# A minibinder for the helical face of kinesin light chain

Our target is kinesin light chain from Rotaria sp. Silwood1, possibly just one domain of it: MSDDNADITICYDALEYILSETHQYSSSLKWYEKSLVIKKKLFDPNDLHIVSRHNSIASLHLTNNDYNRALESYEKAFQILQRKYGDDHPRLAECYNNMAMVRKNQQQYREALNLYNKALSIYEKT

Our starting binder has 64 residues: SRARRARMRAFVPVFLFIARRYGDPRLEELSERLGRTDDEATQERLFMAIFELIERIAEEIARR

In silico complex, binder last:
């Protein structure tokens, strides 16, 4: 069990390395999602490894100009961070900034500004 | 580039570790070839073959 967790993490690092080196972003999406299912079975649902995976999926969607799916993935990361840290943690502000950047790329500037202001509000409290 | 070669040198041992731990001689062979080649087209083909083998191993671990 602990050996299986170590082994699968090693495999994921290797797979992420290969995808980074070969720039095959579209073909990697199914694997990232399958990996997420496996990680949810192996780790606490609030584990930061799950957050990191959602952020990677979001970044991949953003690279493919699939803005709606990028936002969806960032929102999943946000929900985990919110459960783990509550509403006012800097990691949530980072996630608001990421979502705001996607909205800006969609030319949805009002929505982007709202998200940037949410990030700023968190930084002002800390 | 130099940074890519450095990263590859760090990760070829990871591929070999997986290959030897799961007894996959094809993965071991491809990983050794990757460590010896500087040809980018060959590297690309090896990366994709290695990816498929490691993905299968990861799926088998998950089914346990």
């Amino acid at each position: 069990m602990s050996d299986d967790n170590a082994d699968i993490t090693i495999c994921y690092d290797a797979l992420e390395y290969i995808l980074s080196e070969t720039h095959q972003y579209s073909s990697s999406l199914k694997w990232y999602e399958k990996s997420l299912v496996i990680k949810k079975k192996l780790f606490d649902p609030n584990d930061l490894h799950i957050v990191s995976r959602h952020n990677s999926i979001a970044s991949l969607h953003l690279t493919n100009n699939d803005y709606n799916r990028a936002l969806e993935s960032y929102e999943k990361a946000f929900q985990i961070l919110q459960r783990k840290y509550g509403d006012d943690h800097p990691r949530l502000a980072e996630c608001y900034n990421n979502m705001a950047m996607v909205r800006k790329n969609q030319q949805q500037y009002r929505e982007a500004l709202n998200l940037y202001n949410k990030a700023l509000s968190i930084y002002e409290k800390t | 580039s130099r940074a890519r070669r450095a990263r590859m040198r760090a990760f070829v041992p990871v591929f070999l570790f997986i290959a030897r731990r799961y007894g996959d001689p094809r993965l071991e062979e491809l990983s050794e070839r990757l460590g010896r080649t500087d040809d980018e087209a060959t590297q690309e083909r090896l990366f994709m073959a290695i990816f498929e083998l490691i993905e299968r191993i990861a799926e088998e671990i998950a089914r346990r």

The site is mostly helical. Its hydrophobic middle includes the target's Cys11, Ala14, Leu15, Tyr17 and Ile18, with acidic Asp4 and Asp7 at one end and Glu21 at the other. The binder covers it with helices 1 and 3.

However believable they seem, all the structures and binding effects here come from computation, and none is measured. Each variant mutates the binder and is compared with the parent, the leading design at that point. The parent changes only when a variant outranks it.

## The middle and its flanks

We begin with F47W and F51N, which are predicted to impair binding. In the parent, these helix 3 phenylalanines share the target's Ile18, and the binder's Phe51 also covers Leu15, Leu19 and Trp31. Extra bulk or a polar amide may fit poorly here, but the variant's placement is too uncertain to say.

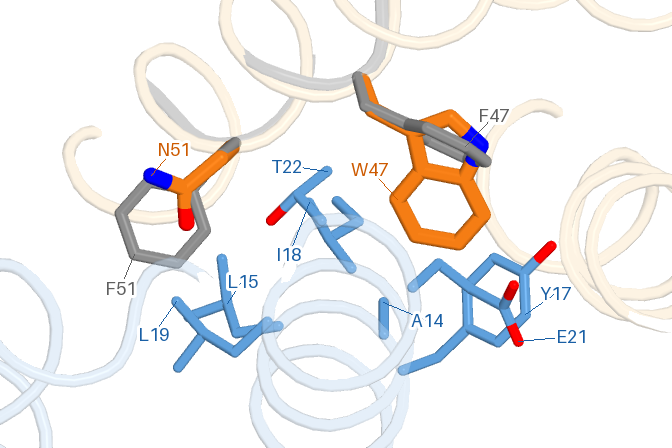
F47W and F51N, overlaid on the parent's pose near target Leu15, Ile18 and Glu21, with old side chains gray, new ones orange and target residues blue. Here and below, any dashes link polar atoms that lie close in one sampled model; the discussion ignores those that don't recur across predictions.

R7D with I61N is expected to hurt badly. The binder's Arg7 pairs with target Glu21, which aspartate could repel, while its Ile61 offers a nonpolar surface to Asp4, Asp7 and Ile8. Again the modelled position is unreliable, so neither explanation is secure.

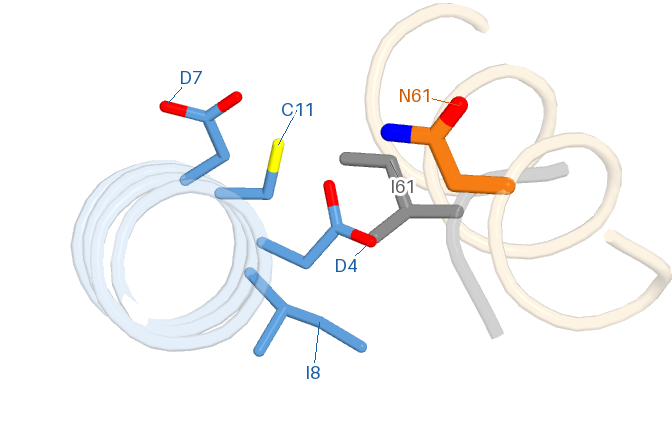
I61N, overlaid on the parent's pose beside target Asp4, Asp7 and Ile8.

Next, F51H and I57L are predicted to diminish binding. Histidine keeps the target's Leu15, Ile18 and Leu19 but loses Trp31, and the binder's position 57 gives up a faint touch on Cys11. A polar ring among hydrophobic neighbours is a plausible cost.

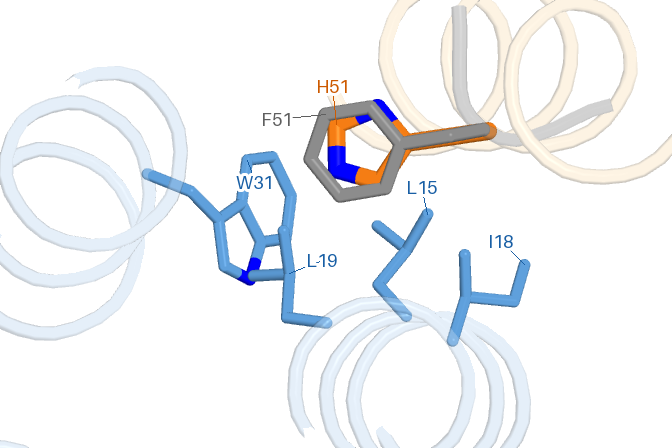
F51H amid target Leu15, Ile18, Leu19 and Trp31.

## Helix 1 and the rim

F11Y with M48K is predicted to improve binding, and this variant becomes the parent. Tyrosine stays against target Tyr17 but leaves Ala14, while lysine drops methionine's light contact with Thr22 and Gln24. The contacts don't explain the gain, though polar groups may suit these edge positions.

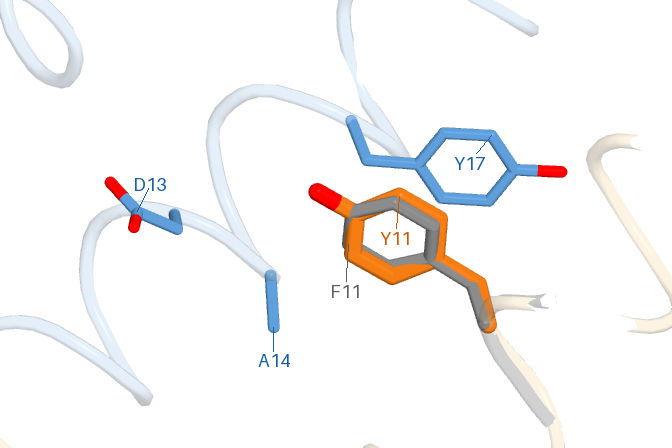
F11Y near target Ala14 and Tyr17, with the old binder overlaid on the new pose.

The pair Y22K and I54L is expected to hurt. Lysine replaces tyrosine's packing and hydrogen bond to target Asp7 with a salt bridge, and leucine moves from Cys11 toward Ala14 while keeping Leu15. Helix 3 loses other contacts too, suggesting a poorer fit despite the new charge pair.

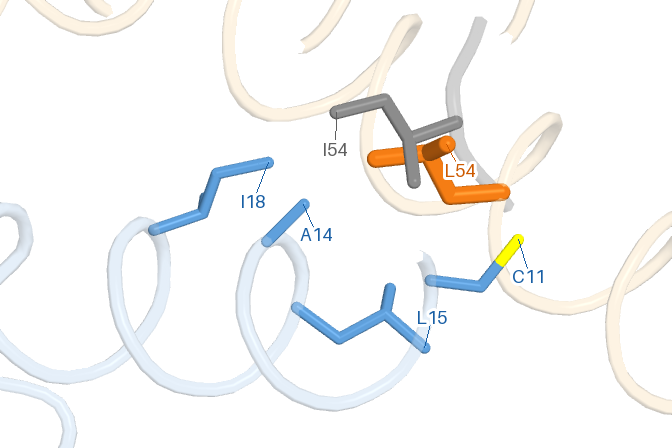
I54L among target Cys11, Ala14 and Leu15.

F17W and E55Q leave predicted binding about the same. The larger ring rests more fully on target Ile10, and glutamine lies against Leu15 and Trp31 just as glutamate does. Neither is kept.

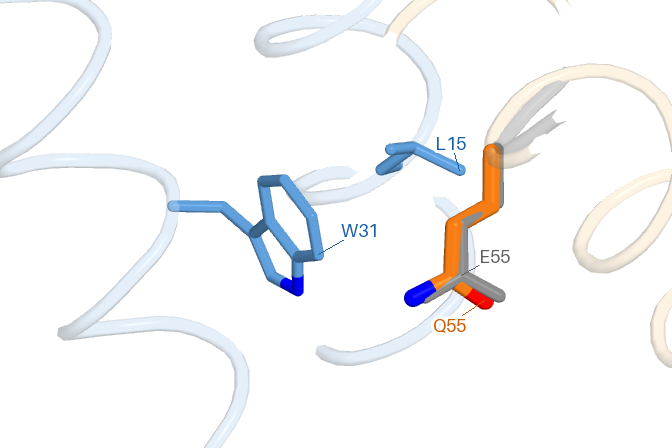
E55Q beside target Leu15 and Trp31.

Pairing E55Q with R9Q is also expected to make little difference. The binder's position 9 stays clear of the target, and its Gln55 now meets Leu15 but not Trp31. The negative charge at 55 looks dispensable.

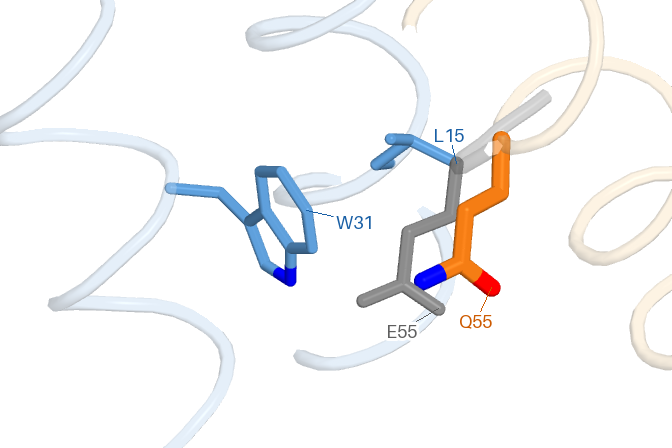
E55Q with target Leu15 and Trp31.

Together, R4Q, R7G, F15H and Y22L are predicted to impair binding. Both salt bridges to target Glu21 disappear, as does the hydrogen bond to Asp7. Where the binder's Phe15 covers Ala14, Tyr17 and Ile18, histidine only grazes Ile18. The binder also shifts, so we can't single out a cause.

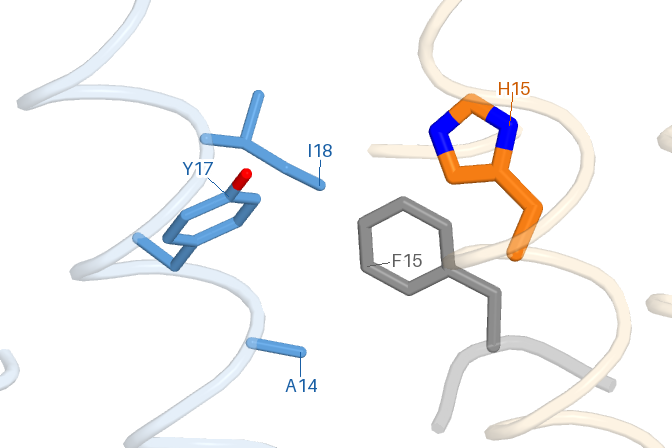
F15H facing target Ala14, Tyr17 and Ile18.

With M8L and Y11N, predicted binding holds steady. Leucine brushes target Tyr17 as methionine does, and asparagine takes over tyrosine's contact with that ring. The binder's position 11 apparently need not be aromatic, but the parent stands.

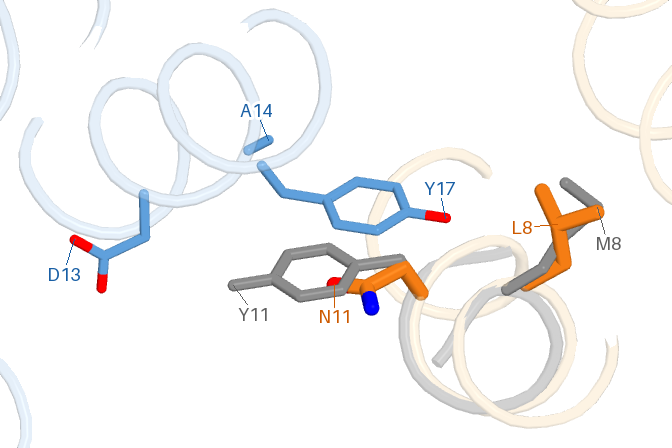
Y11N and M8L near target Ala14 and Tyr17.

## Helix 3 across the hydrophobic patch

The combination F17W, E44R, F47L and F51A is predicted to boost binding, and we carry it forward. Leucine keeps the target's Ile18, Glu21 and Thr22, alanine keeps only Ile18, and arginine loosens the contact with Thr22. Tryptophan reaches beyond target Ile10 to Asp7, Pro90 and Tyr123, and hydrogen-bonds to Thr126. The binder's Ala3 and Ala6 also meet target Leu62 and Met101.

Since F17W shows no predicted gain alongside E55Q, context seems to matter. Smaller side chains on helix 3 may let the binder settle differently, but no mutation is isolated.

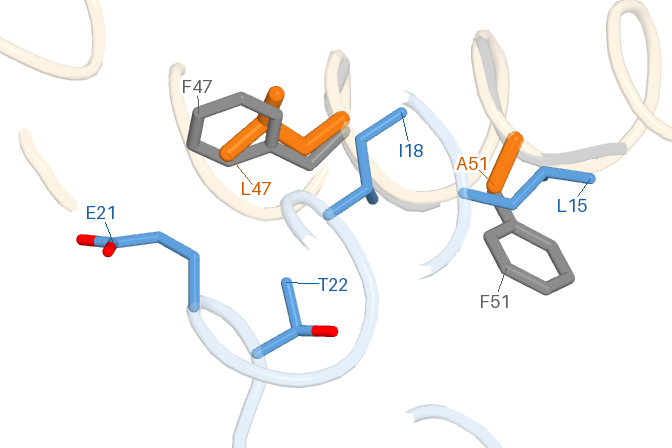
F47L and F51A near target Leu15, Ile18 and Thr22, with the old binder overlaid on the new pose.

L47K with E55V is predicted to diminish binding. Lysine gains a salt bridge to target Glu21 but gives up leucine's packing, including Ile18, and valine keeps Leu15 without reaching Trp31. The charge pair probably doesn't repay the lost hydrophobic cover.

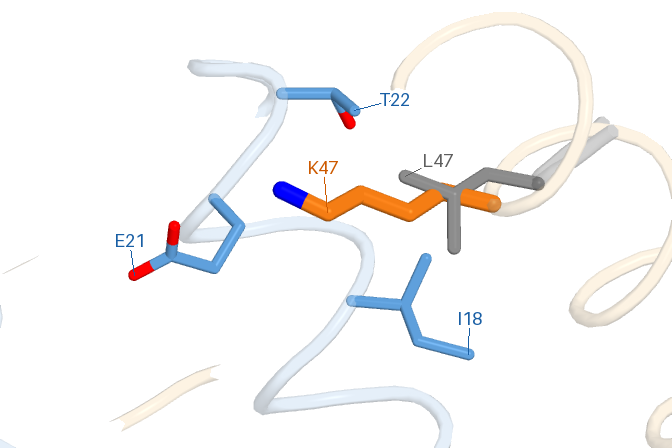
L47K beside target Ile18, Glu21 and Thr22.

R4H, E55Q, A58M and R64M are expected to hurt severely. Histidine trades the salt bridge to target Glu21 for a hydrogen bond, and the binder's terminal salt bridge to Asp4 vanishes. Where its Ala58 meets only target Tyr12, methionine adds Cys11 and Trp31, and the binder moves. Crowding and lost charges are likelier causes than Gln55, which keeps its contacts and is tolerated in earlier variants.

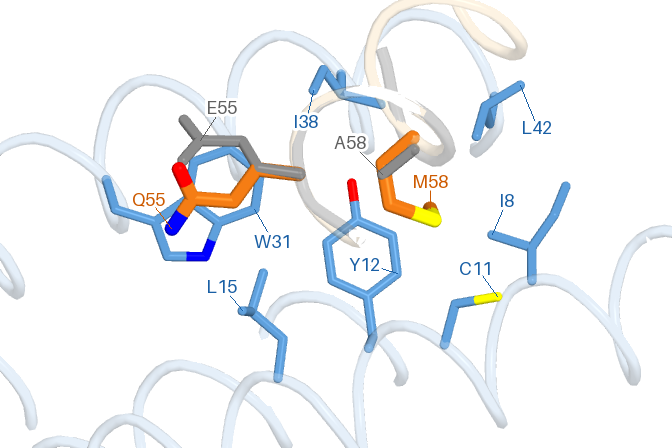
A58M and E55Q near target Cys11, Tyr12 and Trp31, with the old binder overlaid on the new pose.

## Around the target's Tyr17

R7G and A10S bring no real change in predicted binding. In this parent, the binder's Arg7 lies against target Tyr17 and Met101, and its Ala10 against Asn97. The glycine backbone and the serine both hydrogen-bond to Tyr17 instead, perhaps offsetting those losses and that of the binder's Arg4 salt bridge.

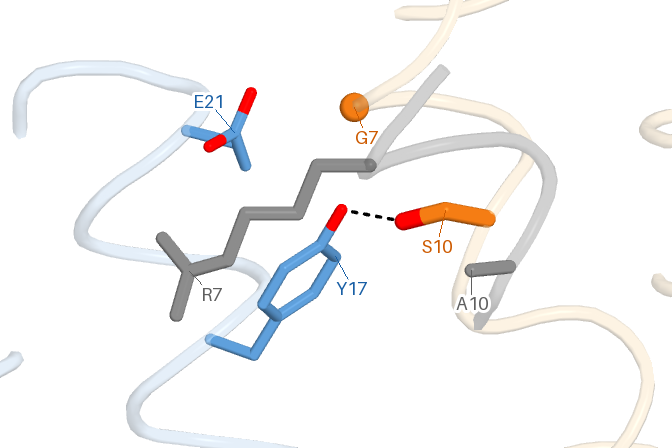
R7G and A10S near target Tyr17 and Glu21, with the old binder overlaid on the new pose.

Y11N with R44E is expected to help, giving us a new parent. Asparagine still meets target Tyr17, and the restored glutamate skims Thr22 as arginine does. Elsewhere, the binder's Arg7 regains its salt bridge to Glu21, while contacts with Leu62 and Met101 fade. The mutated residues' own contacts don't explain the gain, so it may be indirect.

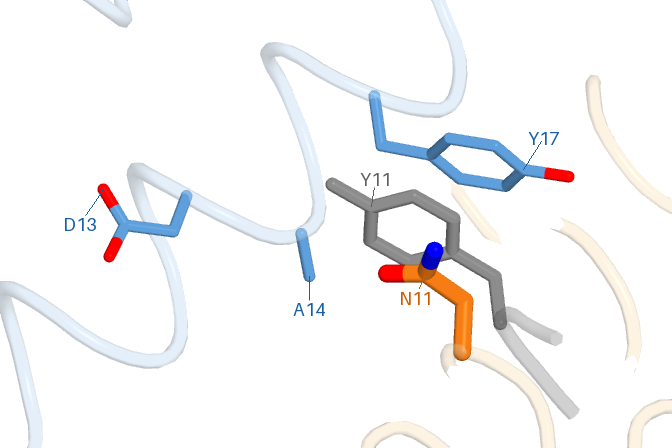
Y11N near target Ala14 and Tyr17.

## The acidic end

V14A and R21H are predicted to impair binding. Alanine loses valine's slight contact with the target's Ile10 and Ala14. Histidine offers Asp7 only a hydrogen bond, where arginine supplies packing and a salt bridge.

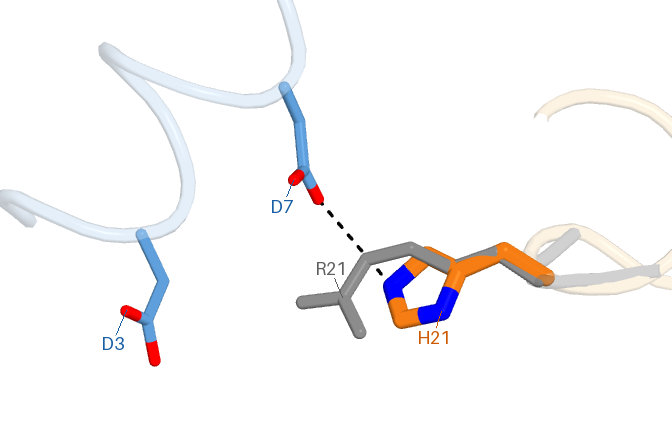
R21H near target Asp3 and Asp7.

N11Q with I61L is expected to hurt. Glutamine keeps target Tyr17, but leucine loses Asp4 while retaining Asp7 and Ile8, and the binder's Arg7 salt bridge breaks. Isoleucine's branching may fit this spot better, although either mutation could be responsible.

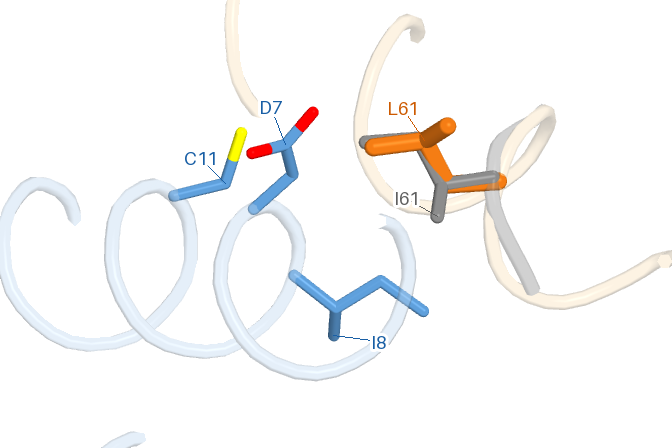
I61L near target Asp7, Ile8 and Cys11, with the old binder overlaid on the new pose.

For R21H and Y22H, predicted binding is essentially unchanged. The first histidine hydrogen-bonds to target Asp7 and the second rests against it. The salt bridge seems replaceable, which hints that V14A drives the earlier loss, unless Y22H compensates here.

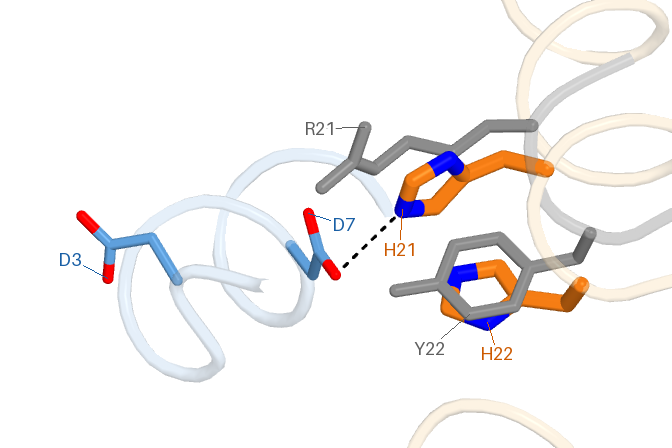
R21H and Y22H near target Asp3 and Asp7.

A51F with I61H is predicted to diminish binding sharply. Phenylalanine recovers the target's Leu15 and Leu19, while histidine hydrogen-bonds to Asp4 and keeps Ile8 but leaves Asp7. The binder's Arg21 and Tyr22 lose their hold on Asp7 too. The two rings may disturb how the helices sit.

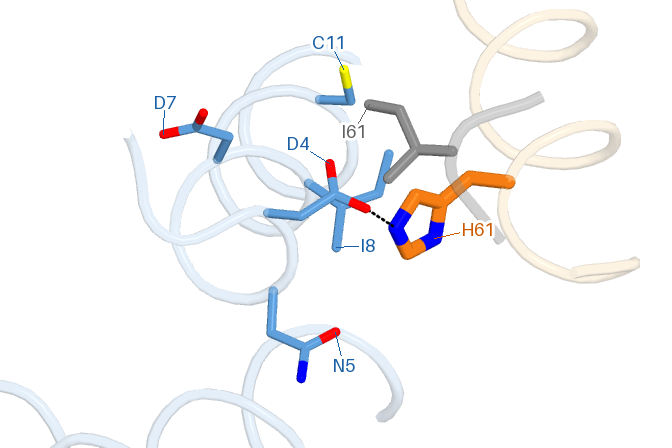
I61H among target Asp4, Asp7 and Ile8.

## What this target wants

The best design overall is the parent formed by Y11N and R44E. It differs from the start by F11N, F17W, F47L, M48K and F51A, and is predicted to bind far better, with a confidently modelled interface.

Its sequence is: SRARRARMRANVPVFLWIARRYGDPRLEELSERLGRTDDEATQERLLKAIAELIERIAEEIARR

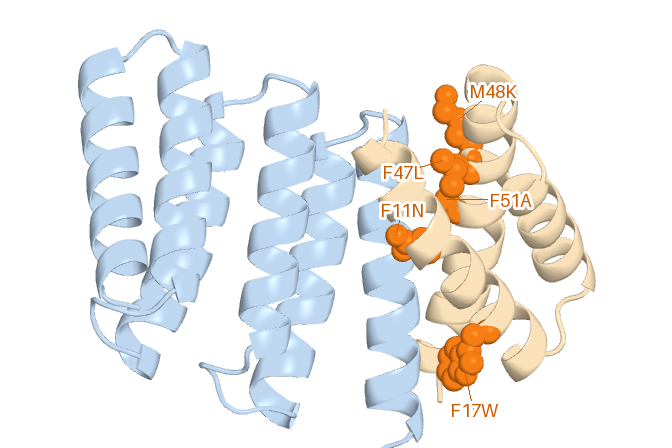
The final complex, with the target pale blue, the binder pale orange and side chains that differ from the start as orange spheres.

The predictions favor nonpolar cover for the target's middle. On binder helix 1, Phe15 spans Ala14, Tyr17 and Ile18, while Trp17 and Ile18 cover target Ile10, with Val14 worth keeping nearby. On helix 3, Leu47, Ile50 and Ala51 surround target Ile18, Ile54 meets Cys11 and Leu15, and a small Ala58 faces Tyr12. The binder's Ile61, against target Ile8, looks worth preserving: every variant replacing it fares worse, though always with another mutation.

At the acidic ends, the favored design pairs its Arg4 and Arg7 with target Glu21, its Arg21 and Tyr22 with Asp7, and its Arg64 with Asp4. Some of these contacts appear replaceable, and binder positions 11, 48 and 55 accept polar side chains.

The predictions argue against polar residues at binder positions 15, 47, 51 and 61, extra bulk along helix 3, an acid facing target Glu21, and trading hydrophobic packing for a salt bridge.